Biochemist: The target is the transcobalamin-like C-terminal domain-containing protein from Myida, and the binder is a 90-residue minibinder.
Target sequence: MRIYLVLSLAVIGRVAYANGDDKCGSDLLCRSSFTYSVLNHLFPPYFMKSTPMKLQGKRPFLYYMQQAVEKYNTEFKNFTATYYPTYGYFIEGINGLMGNFKDNRTYWEFSNATFGPLDKGVSSYIPSSGDKVLFNFTIDSRPRTVQRTFNGLDPKKFKP
Starting binder, the first template: NEEEEEKKLRELLEKLATLLKKVEKVLIKAIQKKKGDKKKLEELKSLFRLFQALVKYLKPEIEEGELDLEDAEFYEELFQRLQKKAQKYQ

Folding the sequences together gives this model.
Amino acid sequence: MRIYLVLSLAVIGRVAYANGDDKCGSDLLCRSSFTYSVLNHLFPPYFMKSTPMKLQGKRPFLYYMQQAVEKYNTEFKNFTATYYPTYGYFIEGINGLMGNFKDNRTYWEFSNATFGPLDKGVSSYIPSSGDKVLFNFTIDSRPRTVQRTFNGLDPKKFKP
Amino acid sequence: NEEEEEKKLRELLEKLATLLKKVEKVLIKAIQKKKGDKKKLEELKSLFRLFQALVKYLKPEIEEGELDLEDAEFYEELFQRLQKKAQKYQ
Repeated sequence: MRIYLVLSLAVIGRVAYANGDDKCGSDLLCRSSFTYSVLNHLFPPYFMKSTPMKLQGKRPFLYYMQQAVEKYNTEFKNFTATYYPTYGYFIEGINGLMGNFKDNRTYWEFSNATFGPLDKGVSSYIPSSGDKVLFNFTIDSRPRTVQRTFNGLDPKKFKP
Repeated sequence: NEEEEEKKLRELLEKLATLLKKVEKVLIKAIQKKKGDKKKLEELKSLFRLFQALVKYLKPEIEEGELDLEDAEFYEELFQRLQKKAQKYQ
């Protein structure tokens, strides 16, 4: 067995262990963040608001929505949510723009820019570093013959 | 396939740059034509503010190399929709 191969593994192990604590020894690693955006391109007044959010452990996305309202209130004024057992909170409105699925099939679609619509709500989605999370105000045009979920919420299971 | 994806991304970013210029031009022209219609003017101004916010968000993503192919396709489609909305006011 070659001696430099053993030394290589030992050095790699020590470096990985030191950096495995995710301590703020490296400037870029201490700035793990994701982007939270909300977009209305459907009806006036149109808007797009966006903010970087610093990751704080393994918290559900709802935590970051609350932080955005508290810290960036000029851009993120409020949101409205309805609780559903086992699912958690479904986002009904953002910045005063309410979805109205009954009247015009509108809702706030919860998505990741890389993967598209998420199959989870804000109570269970845990963002990762570099995520670009978007609430897109959307008209659901999917066929009624196919049972659909809305951000992972199954309306058949949770009758109004 | 990385080389083909990078080529597609570069081509799409060039299309996007051209599209942004067109959308801005259409929005400015539409706003000028609707100065006498208060309601339509406010709707167009909000559309222009949306356009500006999207450009402000997108610019650092391109400069830092953070925009991948799927992101670029999303923005191209979005700006095409903004262009169509602005054209309906003309």

Structural biologist: Everything said here about binding, structures and outcomes alike, is computed rather than measured.

Biochemist: Then take the first step, L82T. Residue 82 sits on the binder's third helix, where the template's leucine only grazes the target's His41. What does threonine do there?

Structural biologist: Predicted affinity increases, so L82T is carried forward into the template. Binder Thr82 now forms a hydrogen bond with target His41, where Leu82 had only a marginal contact. The likely reason is polarity: threonine has a hydroxyl to offer a histidine, and leucine has nothing comparable. The pose also shifts. Binder Tyr57 gains packing on target Lys49 and a hydrogen bond to the backbone of Ser50, while the backbone of binder Leu78 bonds to His41. Some of the gain may come from those changes.

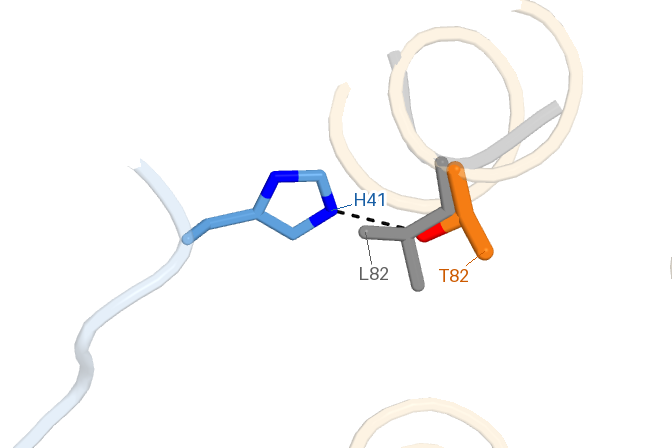
L82T beside target His41, with the old side chain in gray, the new one in orange and the target residue in blue. The close-ups each come from a single predicted structure, whose polar contacts are dashed; some don't hold up in repeat predictions, and the text doesn't count them.

Biochemist: The next step joins two mutations, E14K/L50V. Glu14 is on the first helix, away from the target. Leu50, on the second, packs against target His41, Tyr46, Phe47 and Met48. How does the pair fare?

Structural biologist: It is less likely to bind, by the model, and the template stays as it was. Residue 14 has no steady target contact as either glutamate or lysine. Val50 keeps Tyr46, Phe47 and Met48 but loses His41, perhaps because valine is the smaller side chain. Elsewhere, binder Tyr57 stops packing on Lys49, and the backbone bond from Leu78 to His41 disappears. Since the mutations came together, the loss can't be pinned on either one.

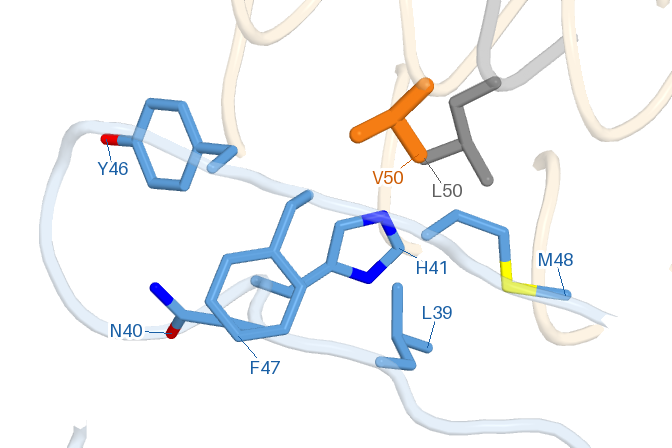
L50V among target residues including His41, Tyr46, Phe47 and Met48.

Biochemist: E63A stands alone. Glu63 lies on the second helix without a steady contact to the target. Does removing its charge matter?

Structural biologist: Predicted binding is essentially unchanged, and the mutation is not kept. Alanine makes no steady contact either, so although the pose moves somewhat, nothing at this position was gained or given up at the interface.

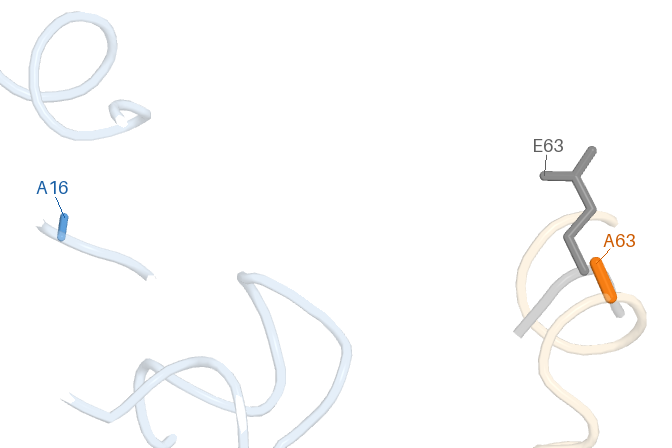
E63A, drawn with target Ala16.

Biochemist: Next comes A17Y/E43A. Ala17 is on the first helix and has no steady target contact; Glu43, on the second, packs against target Pro44. What happens when the first becomes large and aromatic and the second small and neutral?

Structural biologist: The modelled interaction gets much weaker, so the template is retained. The contacts don't account for a drop that large. Tyr17 finds no steady partner on the target, and Ala43 still packs on Pro44. The one listed loss is binder Tyr57's packing on target Lys49. Which mutation does the damage remains open.

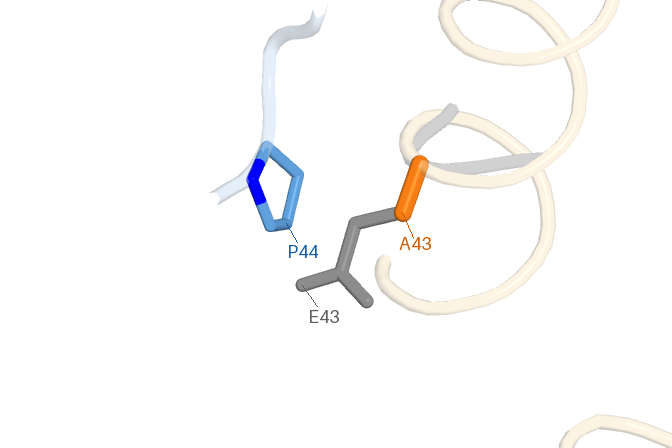
E43A beside target Pro44.

Biochemist: The following step is E70A/D71I, at the start of the third helix. Glu70 barely reaches target Ala113 and Thr114, whereas Asp71 has a salt bridge with target Lys132. Both acids become nonpolar. What does the model say?

Structural biologist: It is more likely to bind, by the model, and both mutations join L82T in the template. Ala70 now packs on Thr114, and Ile71 packs on Lys132 in place of the salt bridge. Binder Glu61 still pairs with that lysine, which may be why losing one acid is affordable. The pose shifts, and binder Ala53 gives up its packing on Met48. The gain belongs to the pair, as neither mutation was tried alone.

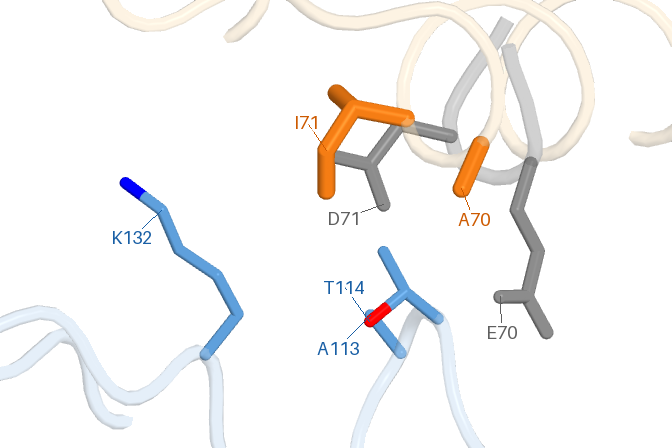
D71I and E70A near target Ala113, Thr114 and Lys132.

Biochemist: R81K keeps the positive charge. In the template, Arg81 on the third helix packs on target His41 and hydrogen-bonds both to that residue and to its backbone. Can lysine stand in?

Structural biologist: Predicted affinity decreases sharply, and arginine stays. The model can't place the lysine variant with confidence, so its new contacts can't be read. Still, charge alone evidently doesn't satisfy this position. Arginine's larger, flatter head group can form more hydrogen bonds than lysine's amine, which probably matters beside His41.

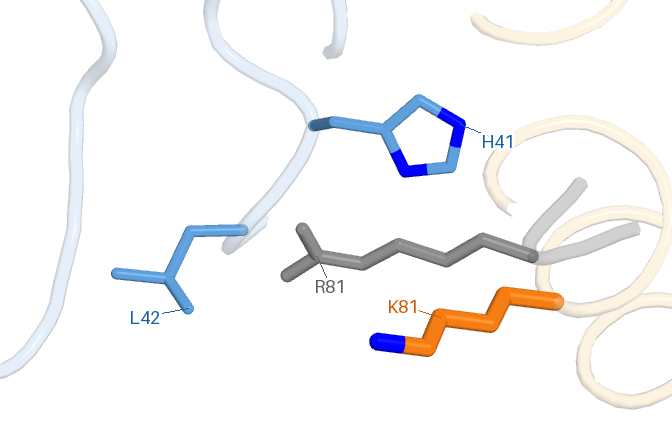
R81K with target His41 and Leu42.

Biochemist: L50V returns in the next step, now with Q83L. Gln83 is on the third helix and has no steady contact with the target. Does the new partner change the picture?

Structural biologist: Predicted binding is reduced, and the template doesn't change. Val50 holds on to target Tyr46 and Phe47 but loses His41 and Met48, in keeping with a shorter side chain. Leu83 contacts nothing steadily. Around them, binder Ala53 gains packing on Met48 and Glu61 on Lys132. Against that, Tyr57 loses both its packing on Lys49 and its bond to the backbone of Ser50, and the Leu78 backbone loses His41. The pairing again prevents a clean assignment.

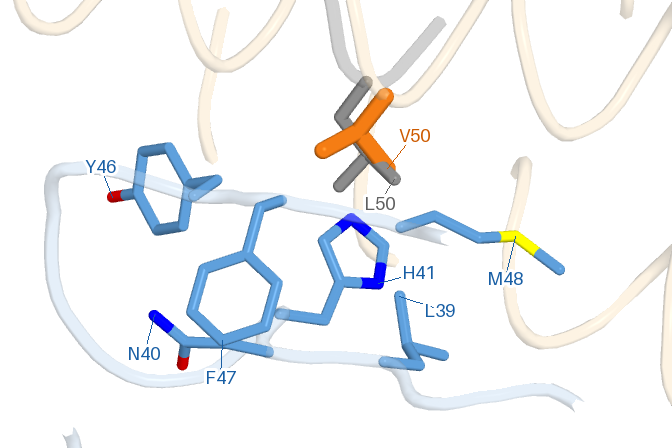
L50V among target His41, Tyr46, Phe47 and Met48.

Biochemist: Another pair is L50V/Y57L. Tyr57, on the second helix, packs on target Met48, Lys49 and Ser50 and hydrogen-bonds to the backbone of Ser50. What if it becomes leucine while residue 50 becomes valine?

Structural biologist: The modelled interaction becomes far weaker, and neither mutation is adopted. With no trustworthy placement for the variant, we can only reason from what the template had. Leucine has no hydroxyl, so it can't replace tyrosine's side-chain bond to Ser50. That is a plausible part of the loss, though L50V may contribute.

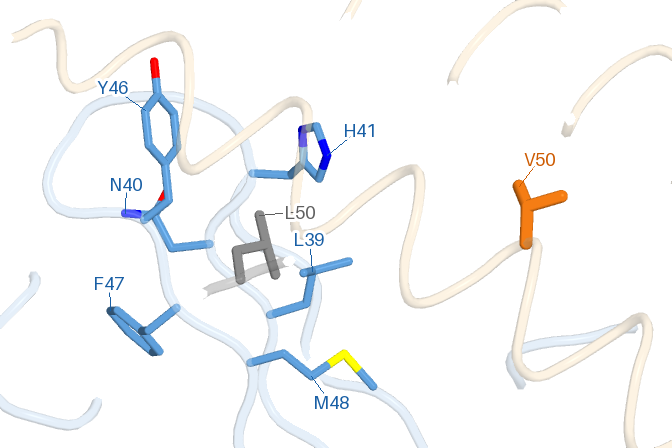
L50V with target residues including His41, Tyr46, Phe47 and Met48.

Biochemist: Y57L also appears with L58Y. Leu58 is the neighboring residue on the second helix, with no steady target contact. Does moving the tyrosine along by one work?

Structural biologist: By the model, binding becomes much less likely, so Tyr57 and Leu58 both remain. Once more the pose is too uncertain to show where the new side chains go. The missing hydroxyl at 57 could again be involved, but L58Y might disturb the binder in its own right.

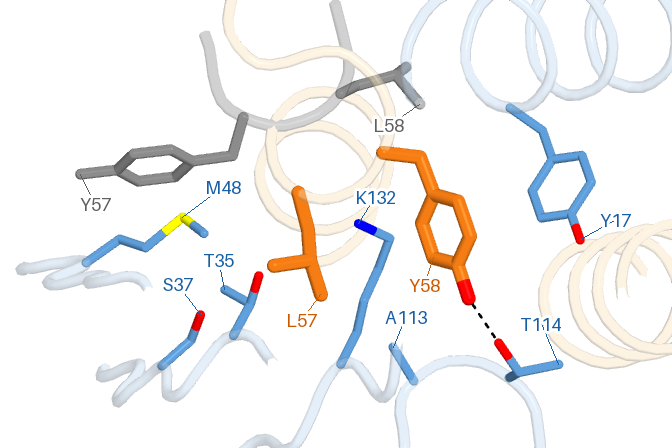
Y57L and L58Y, drawn with target residues including Met48 and Lys132.

Biochemist: Now F74H/R81K. Phe74 is on the third helix, packed against target Ala113 and Leu134, and Arg81 has its contacts with His41. What becomes of them?

Structural biologist: There is a large drop in predicted affinity, and the template is kept. His74 and Lys81 both end up without steady target contacts. The pose moves, and binder Leu78 also loses its packing on target Leu39 and its backbone bond to His41. R81K alone was already predicted to be very harmful, so this step can't show how much F74H adds. Histidine is more polar than phenylalanine, which may suit the nonpolar Ala113 and Leu134 poorly.

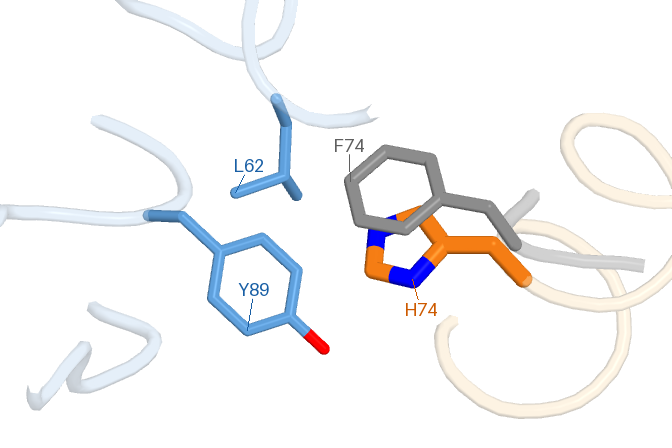
F74H, drawn with target Leu62 and Tyr89.

Biochemist: L50V comes up with E61D as well. Glu61, on the second helix, forms a salt bridge with target Lys132. Aspartate has the same charge on a shorter side chain. Is that enough?

Structural biologist: Predicted binding is greatly reduced, and the template stands. The variant has no reliable pose, so whether Asp61 still reaches Lys132 is unknown. Its shorter reach may be a handicap, but L50V is present too, and the two effects can't be separated.

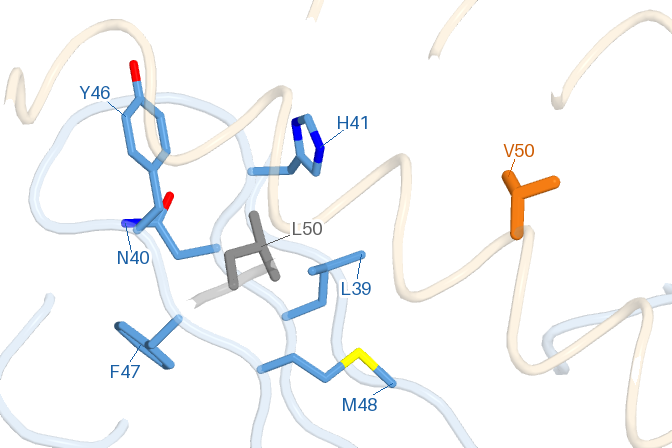
L50V among target residues including His41, Tyr46, Phe47 and Met48.

Biochemist: The next step is F74Q/L78I, both on the third helix. Phe74 packs on target Ala113 and Leu134; Leu78 packs on Leu39, and its backbone bonds to His41. How do glutamine and isoleucine do?

Structural biologist: The modelled interaction gets weaker, and neither mutation is carried forward. Gln74 gains a hydrogen bond to the backbone of target Ala113 but loses the packing on Leu134. Ile78 has only marginal contact with Leu39 and His41, and its backbone bond is gone. Binder Ala70 also leaves Thr114. New packing by binder Leu50 on Leu39 and by Ala53 on Met48 doesn't make up for this. A polar side chain at 74 probably covers nonpolar Leu134 less well, though L78I shares the blame.

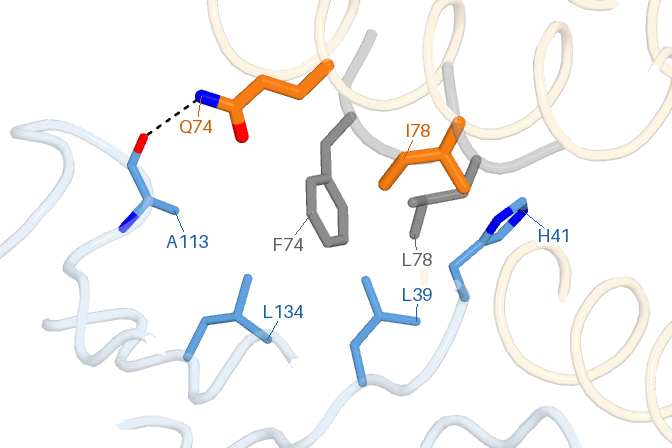
F74Q and L78I near target Leu39, His41, Ala113 and Leu134.

Biochemist: S46V is a single mutation. Ser46, on the second helix, packs on target Pro45 and Tyr46 and hydrogen-bonds to the backbone of Tyr46. Would a nonpolar side chain be better beside that proline?

Structural biologist: Predicted affinity falls steeply, so serine remains. The model offers no dependable pose for Val46. Valine can't make serine's side-chain hydrogen bond, and it is also bulkier; either could matter.

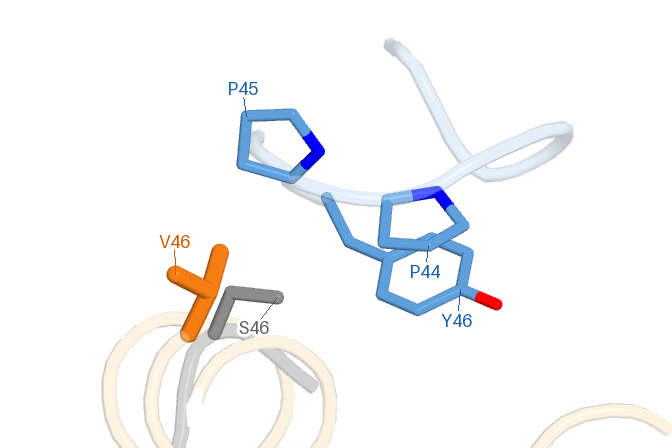
S46V with target Pro44, Pro45 and Tyr46.

Biochemist: S46Q tests the same site with a side chain that is polar but longer. Does restoring polarity help?

Structural biologist: It too is much less likely to bind, by the model, and the template is unchanged. Again the placement is uncertain. Because glutamine can hydrogen-bond, lost polarity can't explain both results. Size is the simpler inference, since valine and glutamine are each larger than serine.

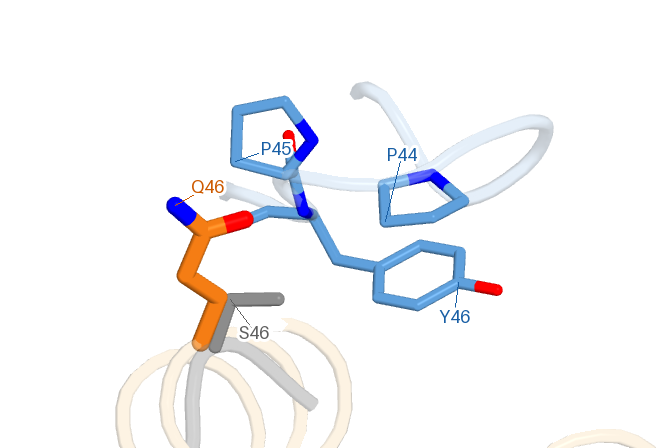
S46Q with target Pro44, Pro45 and Tyr46.

Biochemist: Finally, S46Q/A53E. Ala53, also on the second helix, barely meets target Met48. Could a glutamate there offset the glutamine?

Structural biologist: No, predicted binding is still far poorer, and neither mutation is kept. Yet Glu53 forms a salt bridge with target Lys49, and Gln46 retains Pro45 and the bond to the backbone of Tyr46, losing only its packing on that tyrosine. Those contacts don't explain so large a loss. They do warn that an added salt bridge needn't rescue a design.

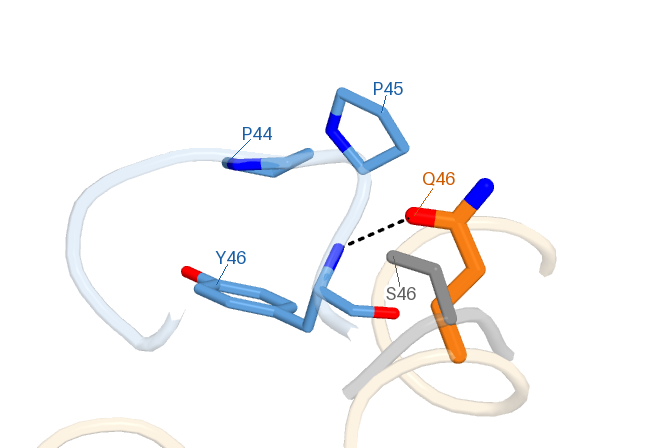
S46Q with target Pro44, Pro45 and Tyr46.

Biochemist: Which design is the overall best, then?

Structural biologist: The one carrying L82T/E70A/D71I, predicted to bind far better than the starting binder.
Best design: NEEEEEKKLRELLEKLATLLKKVEKVLIKAIQKKKGDKKKLEELKSLFRLFQALVKYLKPEIEEGELDLAIAEFYEELFQRTQKKAQKYQ

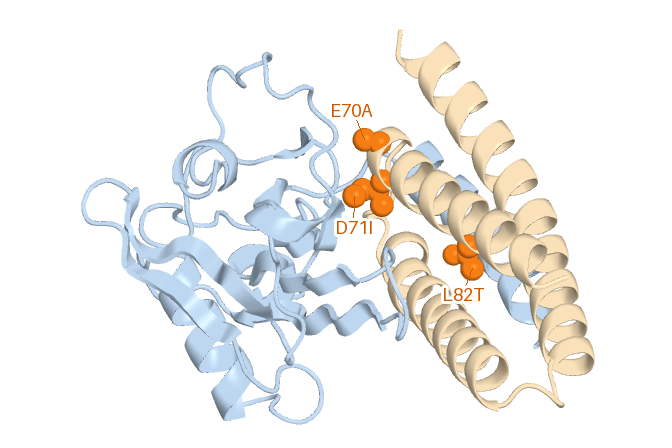
The whole final complex, with the target in pale blue, the binder in pale orange and the changed side chains as orange spheres.

Biochemist: What does this target want from a binder?

Structural biologist: The predictions favor two helices gripping the target's 39–50 stretch, with further contacts at Ala113, Thr114, Lys132 and Leu134. On the binder's second helix, they favor a small serine at 46; both larger replacements fared badly. Leucine at 50 and tyrosine at 57 look worth keeping, although their replacements were only tried in pairs. Glutamate at 61 suits Lys132, with the same caution about aspartate.

On the third helix, arginine at 81 is strongly favored over lysine, and a small polar threonine at 82 over leucine. Alanine at 70 with isoleucine at 71 is favored as a pair. An aromatic, nonpolar phenylalanine at 74 and leucine at 78 seem suitable, but their evidence comes from combined mutations.

What to avoid is bulk at 46, and trusting matched charge at 81 or one extra salt bridge to preserve binding.